Designing a minibinder against a Bacteroidales acyltransferase

A tyrosine on a helix near the amino terminus is the landmark of this site on a Bacteroidales acyltransferase. Leucines, isoleucines and basic residues surround it, and a glycine-rich loop lies alongside.

Target sequence: MSKIKEIIKNLLGRYYSLRYNIINSGGLYVGMGTKIVNRGHLSCGRGVKIRPSVYLCCDHNARLVFGDNCEIGNHSTIFSYGEIVFGDGVLTAPNVHIVDHNHEYEDPFTHIYKQGVRYNPGDRVVIGDGSWLGKNVVVIGNVSIGKNCVIAANSVVTKDVPDYSIAAGIPARVIKRYDFDRKEWVKLQ

Starting binder, 65 residues: MSELEKKLKRILEKETYEKASKEGKIAVYDAAMEYIADILENYEDDEELQKEAKKIAIMILKEIS

Modelled complex:
Amino acid sequence: MSKIKEIIKNLLGRYYSLRYNIINSGGLYVGMGTKIVNRGHLSCGRGVKIRPSVYLCCDHNARLVFGDNCEIGNHSTIFSYGEIVFGDGVLTAPNVHIVDHNHEYEDPFTHIYKQGVRYNPGDRVVIGDGSWLGKNVVVIGNVSIGKNCVIAANSVVTKDVPDYSIAAGIPARVIKRYDFDRKEWVKLQ
Amino acid sequence: MSELEKKLKRILEKETYEKASKEGKIAVYDAAMEYIADILENYEDDEELQKEAKKIAIMILKEIS
């Protein structure tokens, strides 16, 4: 990769930091076509990479936090109305969608878009250090994904995933966990 | 000359920049940075275009700093 390409990447990252009031600990990369709406607290650790055509939204009084060396794959969306926190080294594949909120829907006599957005105090999404979310994964908070997890492609996460776990499916369920005594990944029955 | 290239020339003209509304100036900078990102991703082998993109990025950063 040429030296000028790295310089331009850095300049683009600095622009987006100033433009959208992003706390940038250095080395932020924001790819082409990425849209950012920040009305709250959006912060990035060192070396965060936001790939092209991503949509980040951090609403009023909300927090969206990326640890060091996170990478968000192309065409992903992350919408924080409360709090979404990535640990260090979290990797997402393309087309990953993460939300901590839903539209209200319980009144059957009012169109859903008129019922507002449901967000319960304390609801959040947390994705622990070193975890990897596969292509087309959907995460719907309130949920905590532990550290060093793998979320298989095309999964929908609506329940907590413990540390050192592999989860898959719709809805996602843990299918393997790391057994520290055996020093191996063990299938769950 | 492309419409995007015409826009970039207008961004670089200080008189045009100072006459534009705040929203207009921001929209022009956003568009310029999209063009620079396109150059970065799709014109890797065009060294002169890469140098031009770098110059424009630096100029815009100075304006908004």

That tyrosine is target Tyr15, and the binder approaches the site with its third and fourth helices. All structures and outcomes here are computed, so every verdict describes a predicted interface that no experiment has checked. Each candidate is compared with the parent sequence, meaning the best design up to that point.

1. Q: Binder Lys54, in helix 4, lies against target Ile4, Ile7 and Ile8. What does Lys54Leu do? A: The substitution is predicted to be tolerated, without gain, and the parent sequence stays. Leucine keeps Ile7 and Ile8 but loses Ile4, and nearby contacts shift. The hydrocarbon stem of lysine probably serves this nonpolar patch well enough already.

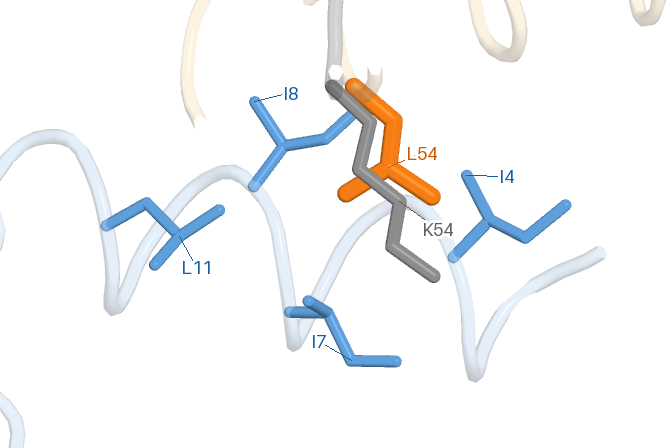
Lys54Leu beside target Ile4, Ile7, Ile8 and Leu11, with the old side chain gray, the new one orange and target residues blue. Each close-up shows one of several predicted models, with close polar atoms joined by dashes; the description keeps to bonds found in a majority of the models.

2. Q: Binder Met33, in helix 3, rests on target Leu12 and Tyr15. How does Met33Leu fare? A: It is predicted to be severely damaging and is discarded. The binder can no longer be placed reliably on the target. Hydrophobicity alone seems insufficient here, and the shorter, branched leucine may fit poorly where methionine can reach.

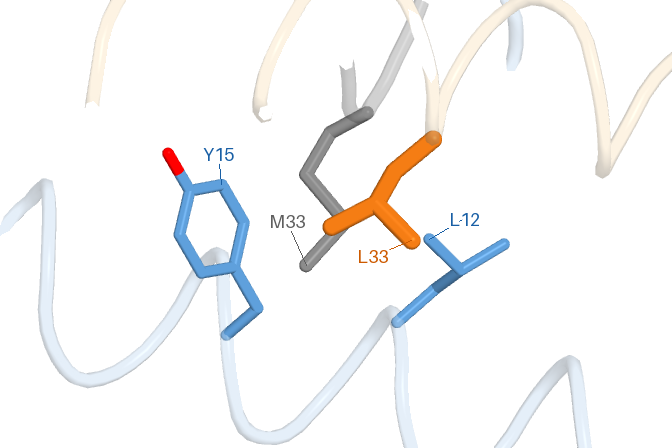
Met33Leu with target Leu12 and Tyr15.

3. Q: What if Met33Phe replaces the same methionine, next to target Leu12 and Tyr15, with an aromatic ring? A: The modelled interface improves greatly, and this candidate becomes the parent sequence. Phenylalanine has the same partners, so its broad, rigid ring probably fills the space more fully. Nearby, binder Glu34 trades hydrogen bonds with target Tyr16 and the Gly33 backbone for one with the Met32 backbone.

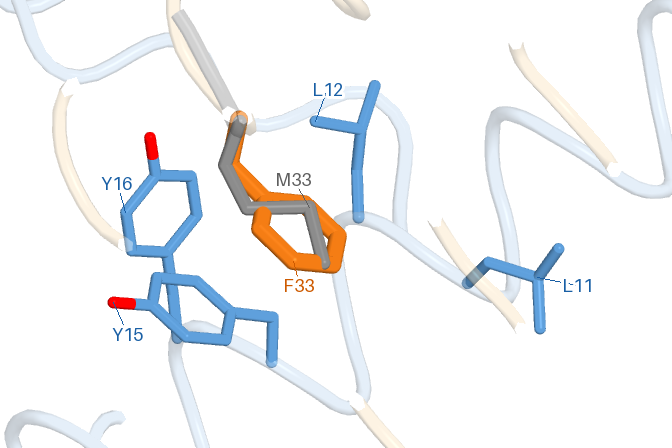
Met33Phe with target Leu11, Leu12, Tyr15 and Tyr16, the old binder superimposed on the new pose.

4. Q: Binder Ile26, in helix 3, touches target Arg19. What follows from Ile26Trp? A: It is predicted to stabilize the complex and is carried forward. Tryptophan reaches Tyr15 as well as Arg19, and binder Ile60 also meets Tyr15, although some packing is lost elsewhere. A large aromatic face is a plausible match for the flat, positively charged end of arginine.

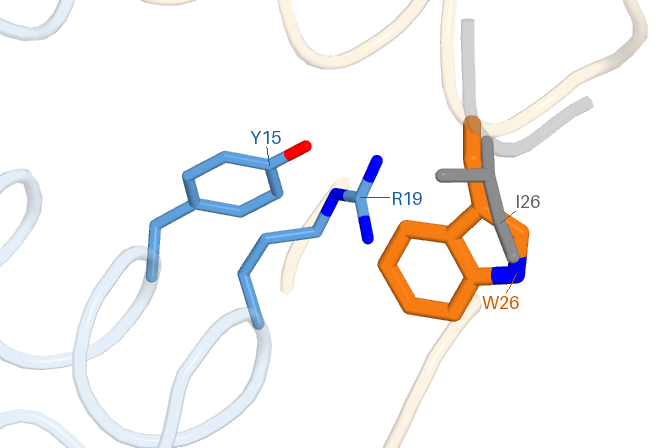
Ile26Trp beside target Tyr15 and Arg19.

5. Q: Binder Phe33 sits against target Leu12 and Tyr15. What is the effect of Phe33Gly? A: The modelled interface deteriorates sharply, and phenylalanine stays. No dependable arrangement of the complex emerges. Removing the side chain presumably leaves a cavity, and glycine may also loosen helix 3.

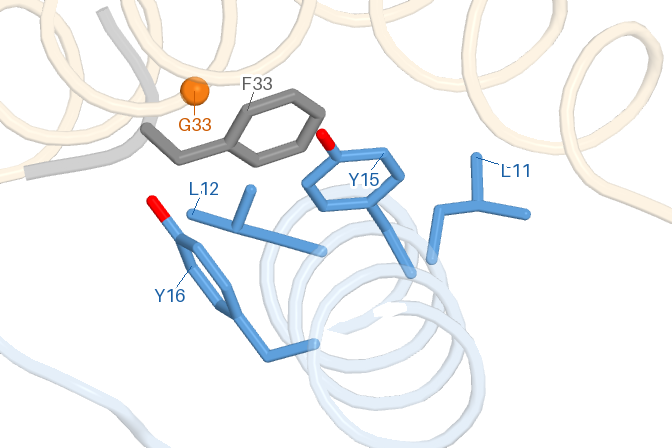
Phe33Gly with target Leu11, Leu12, Tyr15 and Tyr16.

6. Q: Binder Asp45, in the loop between helices 3 and 4, has no lasting contact with the target. How does Asp45Glu compare? A: It is level by the score and is not adopted. Glutamate also stays clear of the target, so lengthening this side chain while keeping its charge probably changes little.

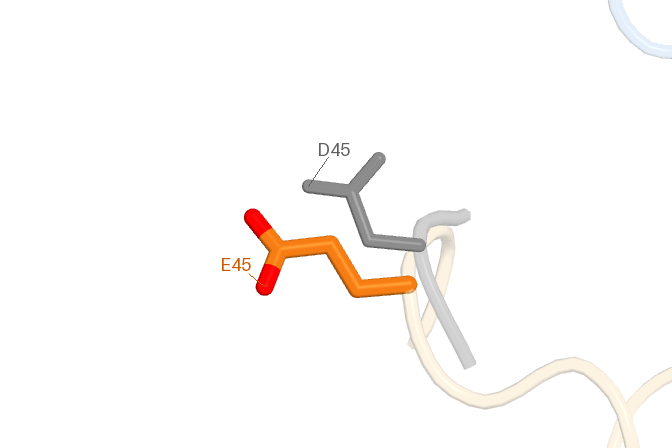
Asp45Glu, with no target residue near enough to draw.

7. Q: Binder Glu47, early in helix 4, has no regular partner on the target in this parent sequence. What does Glu47Asp do? A: It is predicted to be damaging and is dropped. Aspartate finds no partner either. Elsewhere, binder Glu41 loses its salt bridge to target Lys49 and replaces binder Glu34 in hydrogen bonding to target Tyr29. Aspartate's weaker preference for helices may contribute, but direct contacts do not explain the result.

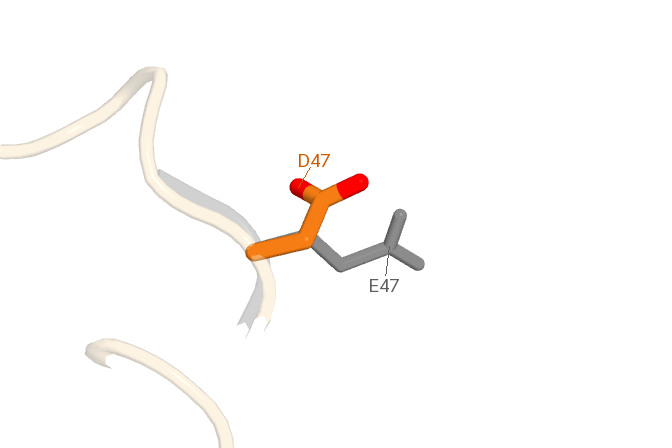
Glu47Asp, with the old binder superimposed on the new pose and no target residue close enough to show.

8. Q: Binder Glu34, in helix 3, hydrogen bonds to target Tyr29 and lies against it, Gly31 and Met32. What comes of Glu34Gln? A: The substitution is predicted to be advantageous and joins the parent sequence. Glutamine leaves target Tyr29, stays against Gly31 and Met32, and hydrogen bonds to the Gly31 backbone. A neutral amide, able both to donate and to accept hydrogen bonds, may suit this loop better than a charged carboxylate.

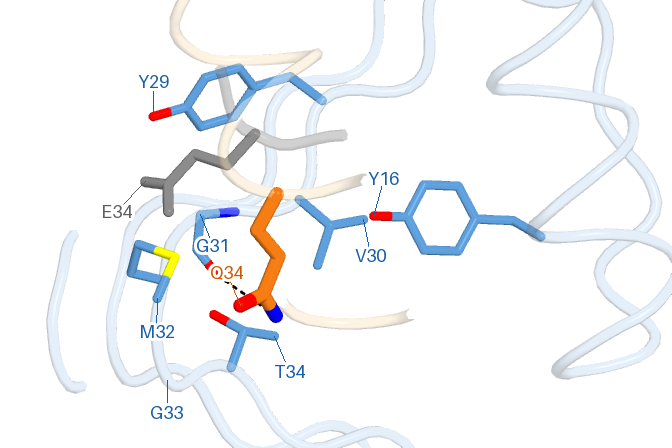
Glu34Gln with target Tyr16 and the stretch from Tyr29 to Thr34.

9. Q: Binder Lys54 still meets target Ile4, Ile7 and Ile8. How does Lys54Leu behave in the present parent sequence? A: The modelled interface is about as good as before, so lysine remains. Leucine again holds only Ile7 and Ile8, and binder Ile58 again loses target Leu11. Any benefit from extra hydrophobicity may be offset by shorter reach.

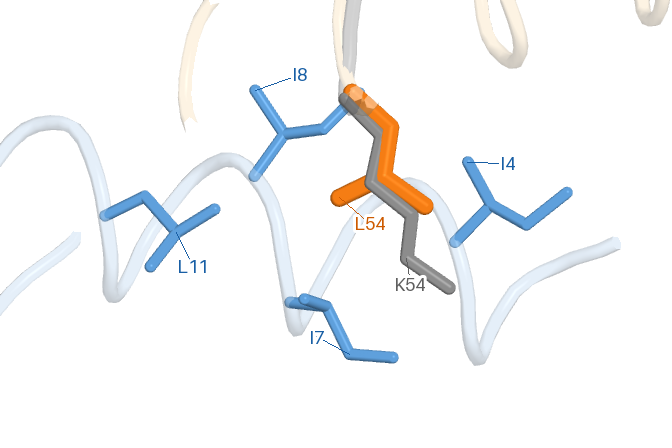
Lys54Leu near target Ile4, Ile7, Ile8 and Leu11.

10. Q: Binder Asp38, in helix 3, forms a hydrogen bond with target Tyr29. What happens with Asp38Tyr? A: It is predicted to destabilize the complex and is set aside. The new ring only grazes target Tyr29, and binder Gln34 loses its hydrogen bond to the target Gly31 backbone. The bulk seems to disturb the polar contacts along this loop, even though binder Glu41 picks up a hydrogen bond to target Tyr29.

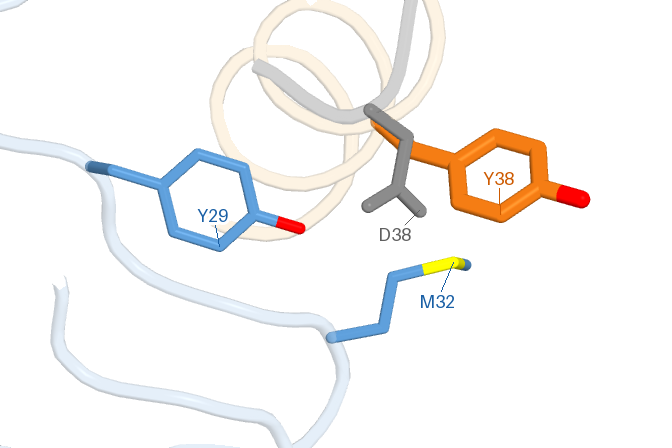
Asp38Tyr beside target Tyr29 and Met32.

11. Q: Binder Glu47 now touches target Met1. What does Glu47Asp do in this setting? A: It is predicted to be tolerated, and the parent sequence is unchanged. The shorter side chain loses steady contact with Met1, which suggests that this contact is worth little. Since the same substitution is unfavorable in candidate 7, its effect appears to depend on context.

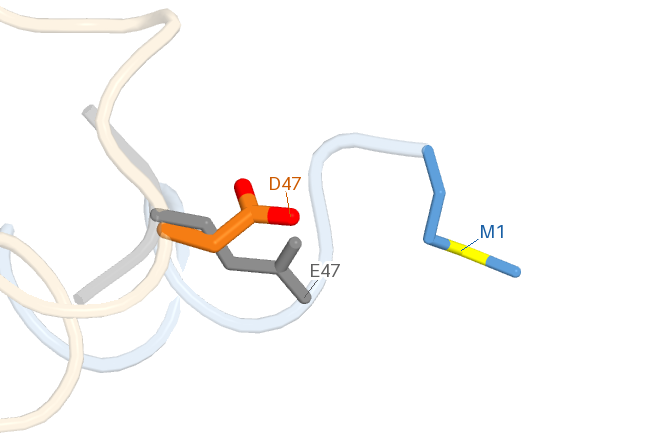
Glu47Asp with target Met1.

12. Q: Binder Gln50, in helix 4, only brushes target Ile4, Lys5 and Ile8. How does Gln50Lys fare? A: By the score it is neither superior nor inferior, and glutamine stays. Lysine hydrogen bonds to target Ser2 and settles against Ile4 and Ile8, while binder Leu40 loses target Lys9. The changes may cancel, or contacts at this edge may simply add little.

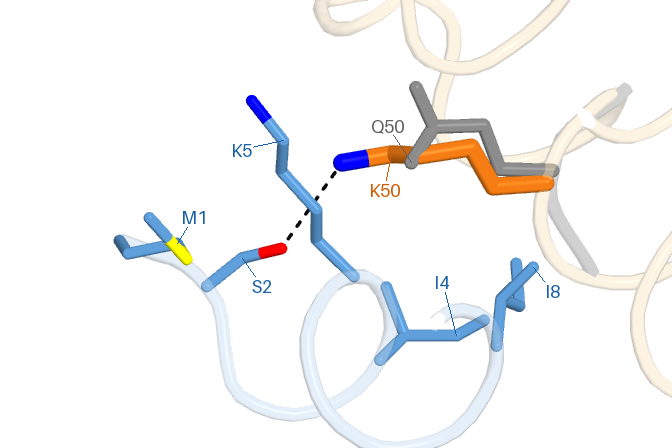
Gln50Lys with target Met1, Ser2, Ile4, Lys5 and Ile8.

13. Q: Binder Asp30, in helix 3, hydrogen bonds to target Tyr15 and Tyr20 and forms a salt bridge with Arg19. What is the result of Asp30Ser? A: This candidate is far inferior by the score and is rejected. Its position on the target becomes uncertain. Serine is shorter and uncharged, so it cannot keep the salt bridge and probably cannot span the same hydrogen bond network.

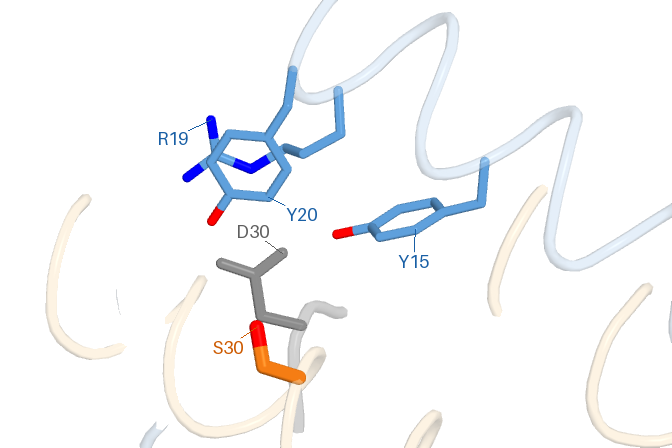
Asp30Ser with target Tyr15, Arg19 and Tyr20, the variant superimposed on the earlier design's pose.

14. Q: Binder Ile58, in helix 4, leans on target Leu11. What does Ile58Leu change? A: The exchange is predicted to be neutral and is not kept. Leucine touches Leu11 too, suggesting that this spot accepts either branching pattern.

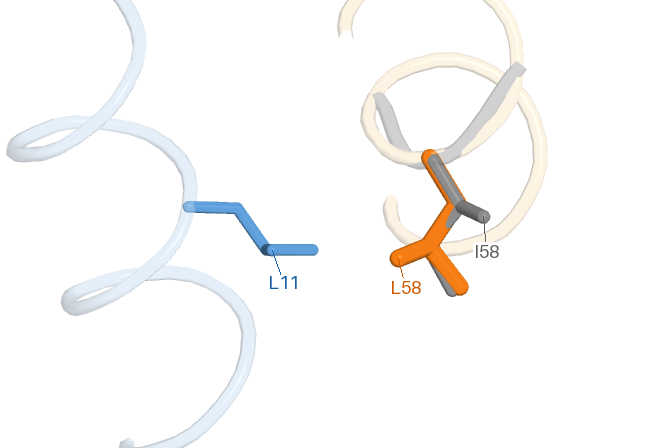
Ile58Leu beside target Leu11.

15. Q: Binder Ala31, in helix 3, makes glancing contact with target Met32. How does Ala31Gly compare? A: It is predicted to destabilize the complex severely, and alanine is retained. Glycine has no persistent contact with the target. So small a loss of contact hardly explains the outcome, and a likelier cause is added flexibility in the helix that presents binder Asp30, Phe33 and Gln34.

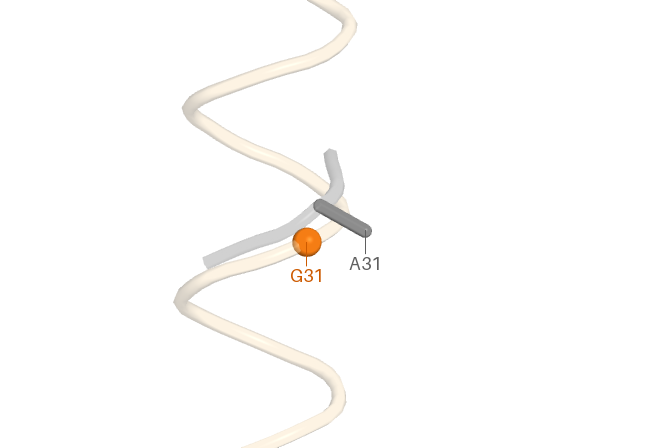
Ala31Gly, with no target residue within drawing distance.

The best design overall is candidate 8, which carries Ile26Trp/Met33Phe/Glu34Gln. It is far superior to the starting binder by the score, and its interface is modelled with confidence.

Final sequence: MSELEKKLKRILEKETYEKASKEGKWAVYDAAFQYIADILENYEDDEELQKEAKKIAIMILKEIS

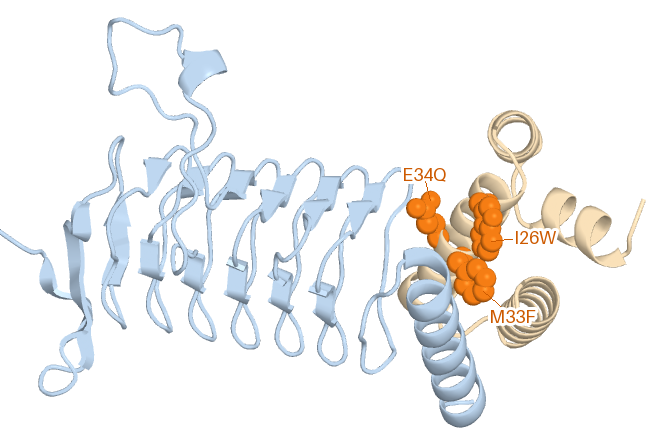
The whole final complex, with the target pale blue, the binder pale orange and the Ile26Trp/Met33Phe/Glu34Gln side chains as orange spheres.

For this target, the predictions favor a binder anchored by helix 3 around target Leu12, Tyr15 and Arg19. Binder position 33 does best with phenylalanine, far ahead of methionine, while leucine and glycine leave no reliable complex. Position 30 favors aspartate, whose charge pairs with target Arg19, and position 26 favors tryptophan against that same arginine, its only steady partner in the final model. Facing the target loop, the preferred binder residues are polar: glutamine at 34 for the Gly31 backbone, and a compact aspartate at 38 for Tyr29.

Helix 4 covers the nonpolar strip of target Ile4, Ile7, Ile8 and Leu11 and appears more permissive, since the substitutions tried at binder positions 50, 54 and 58 neither help nor harm. The predictions argue against shrinking position 33, removing the carboxylate at 30, placing a bulky ring at 38, and putting glycine into helix 3, even at a position such as 31 that scarcely meets the target.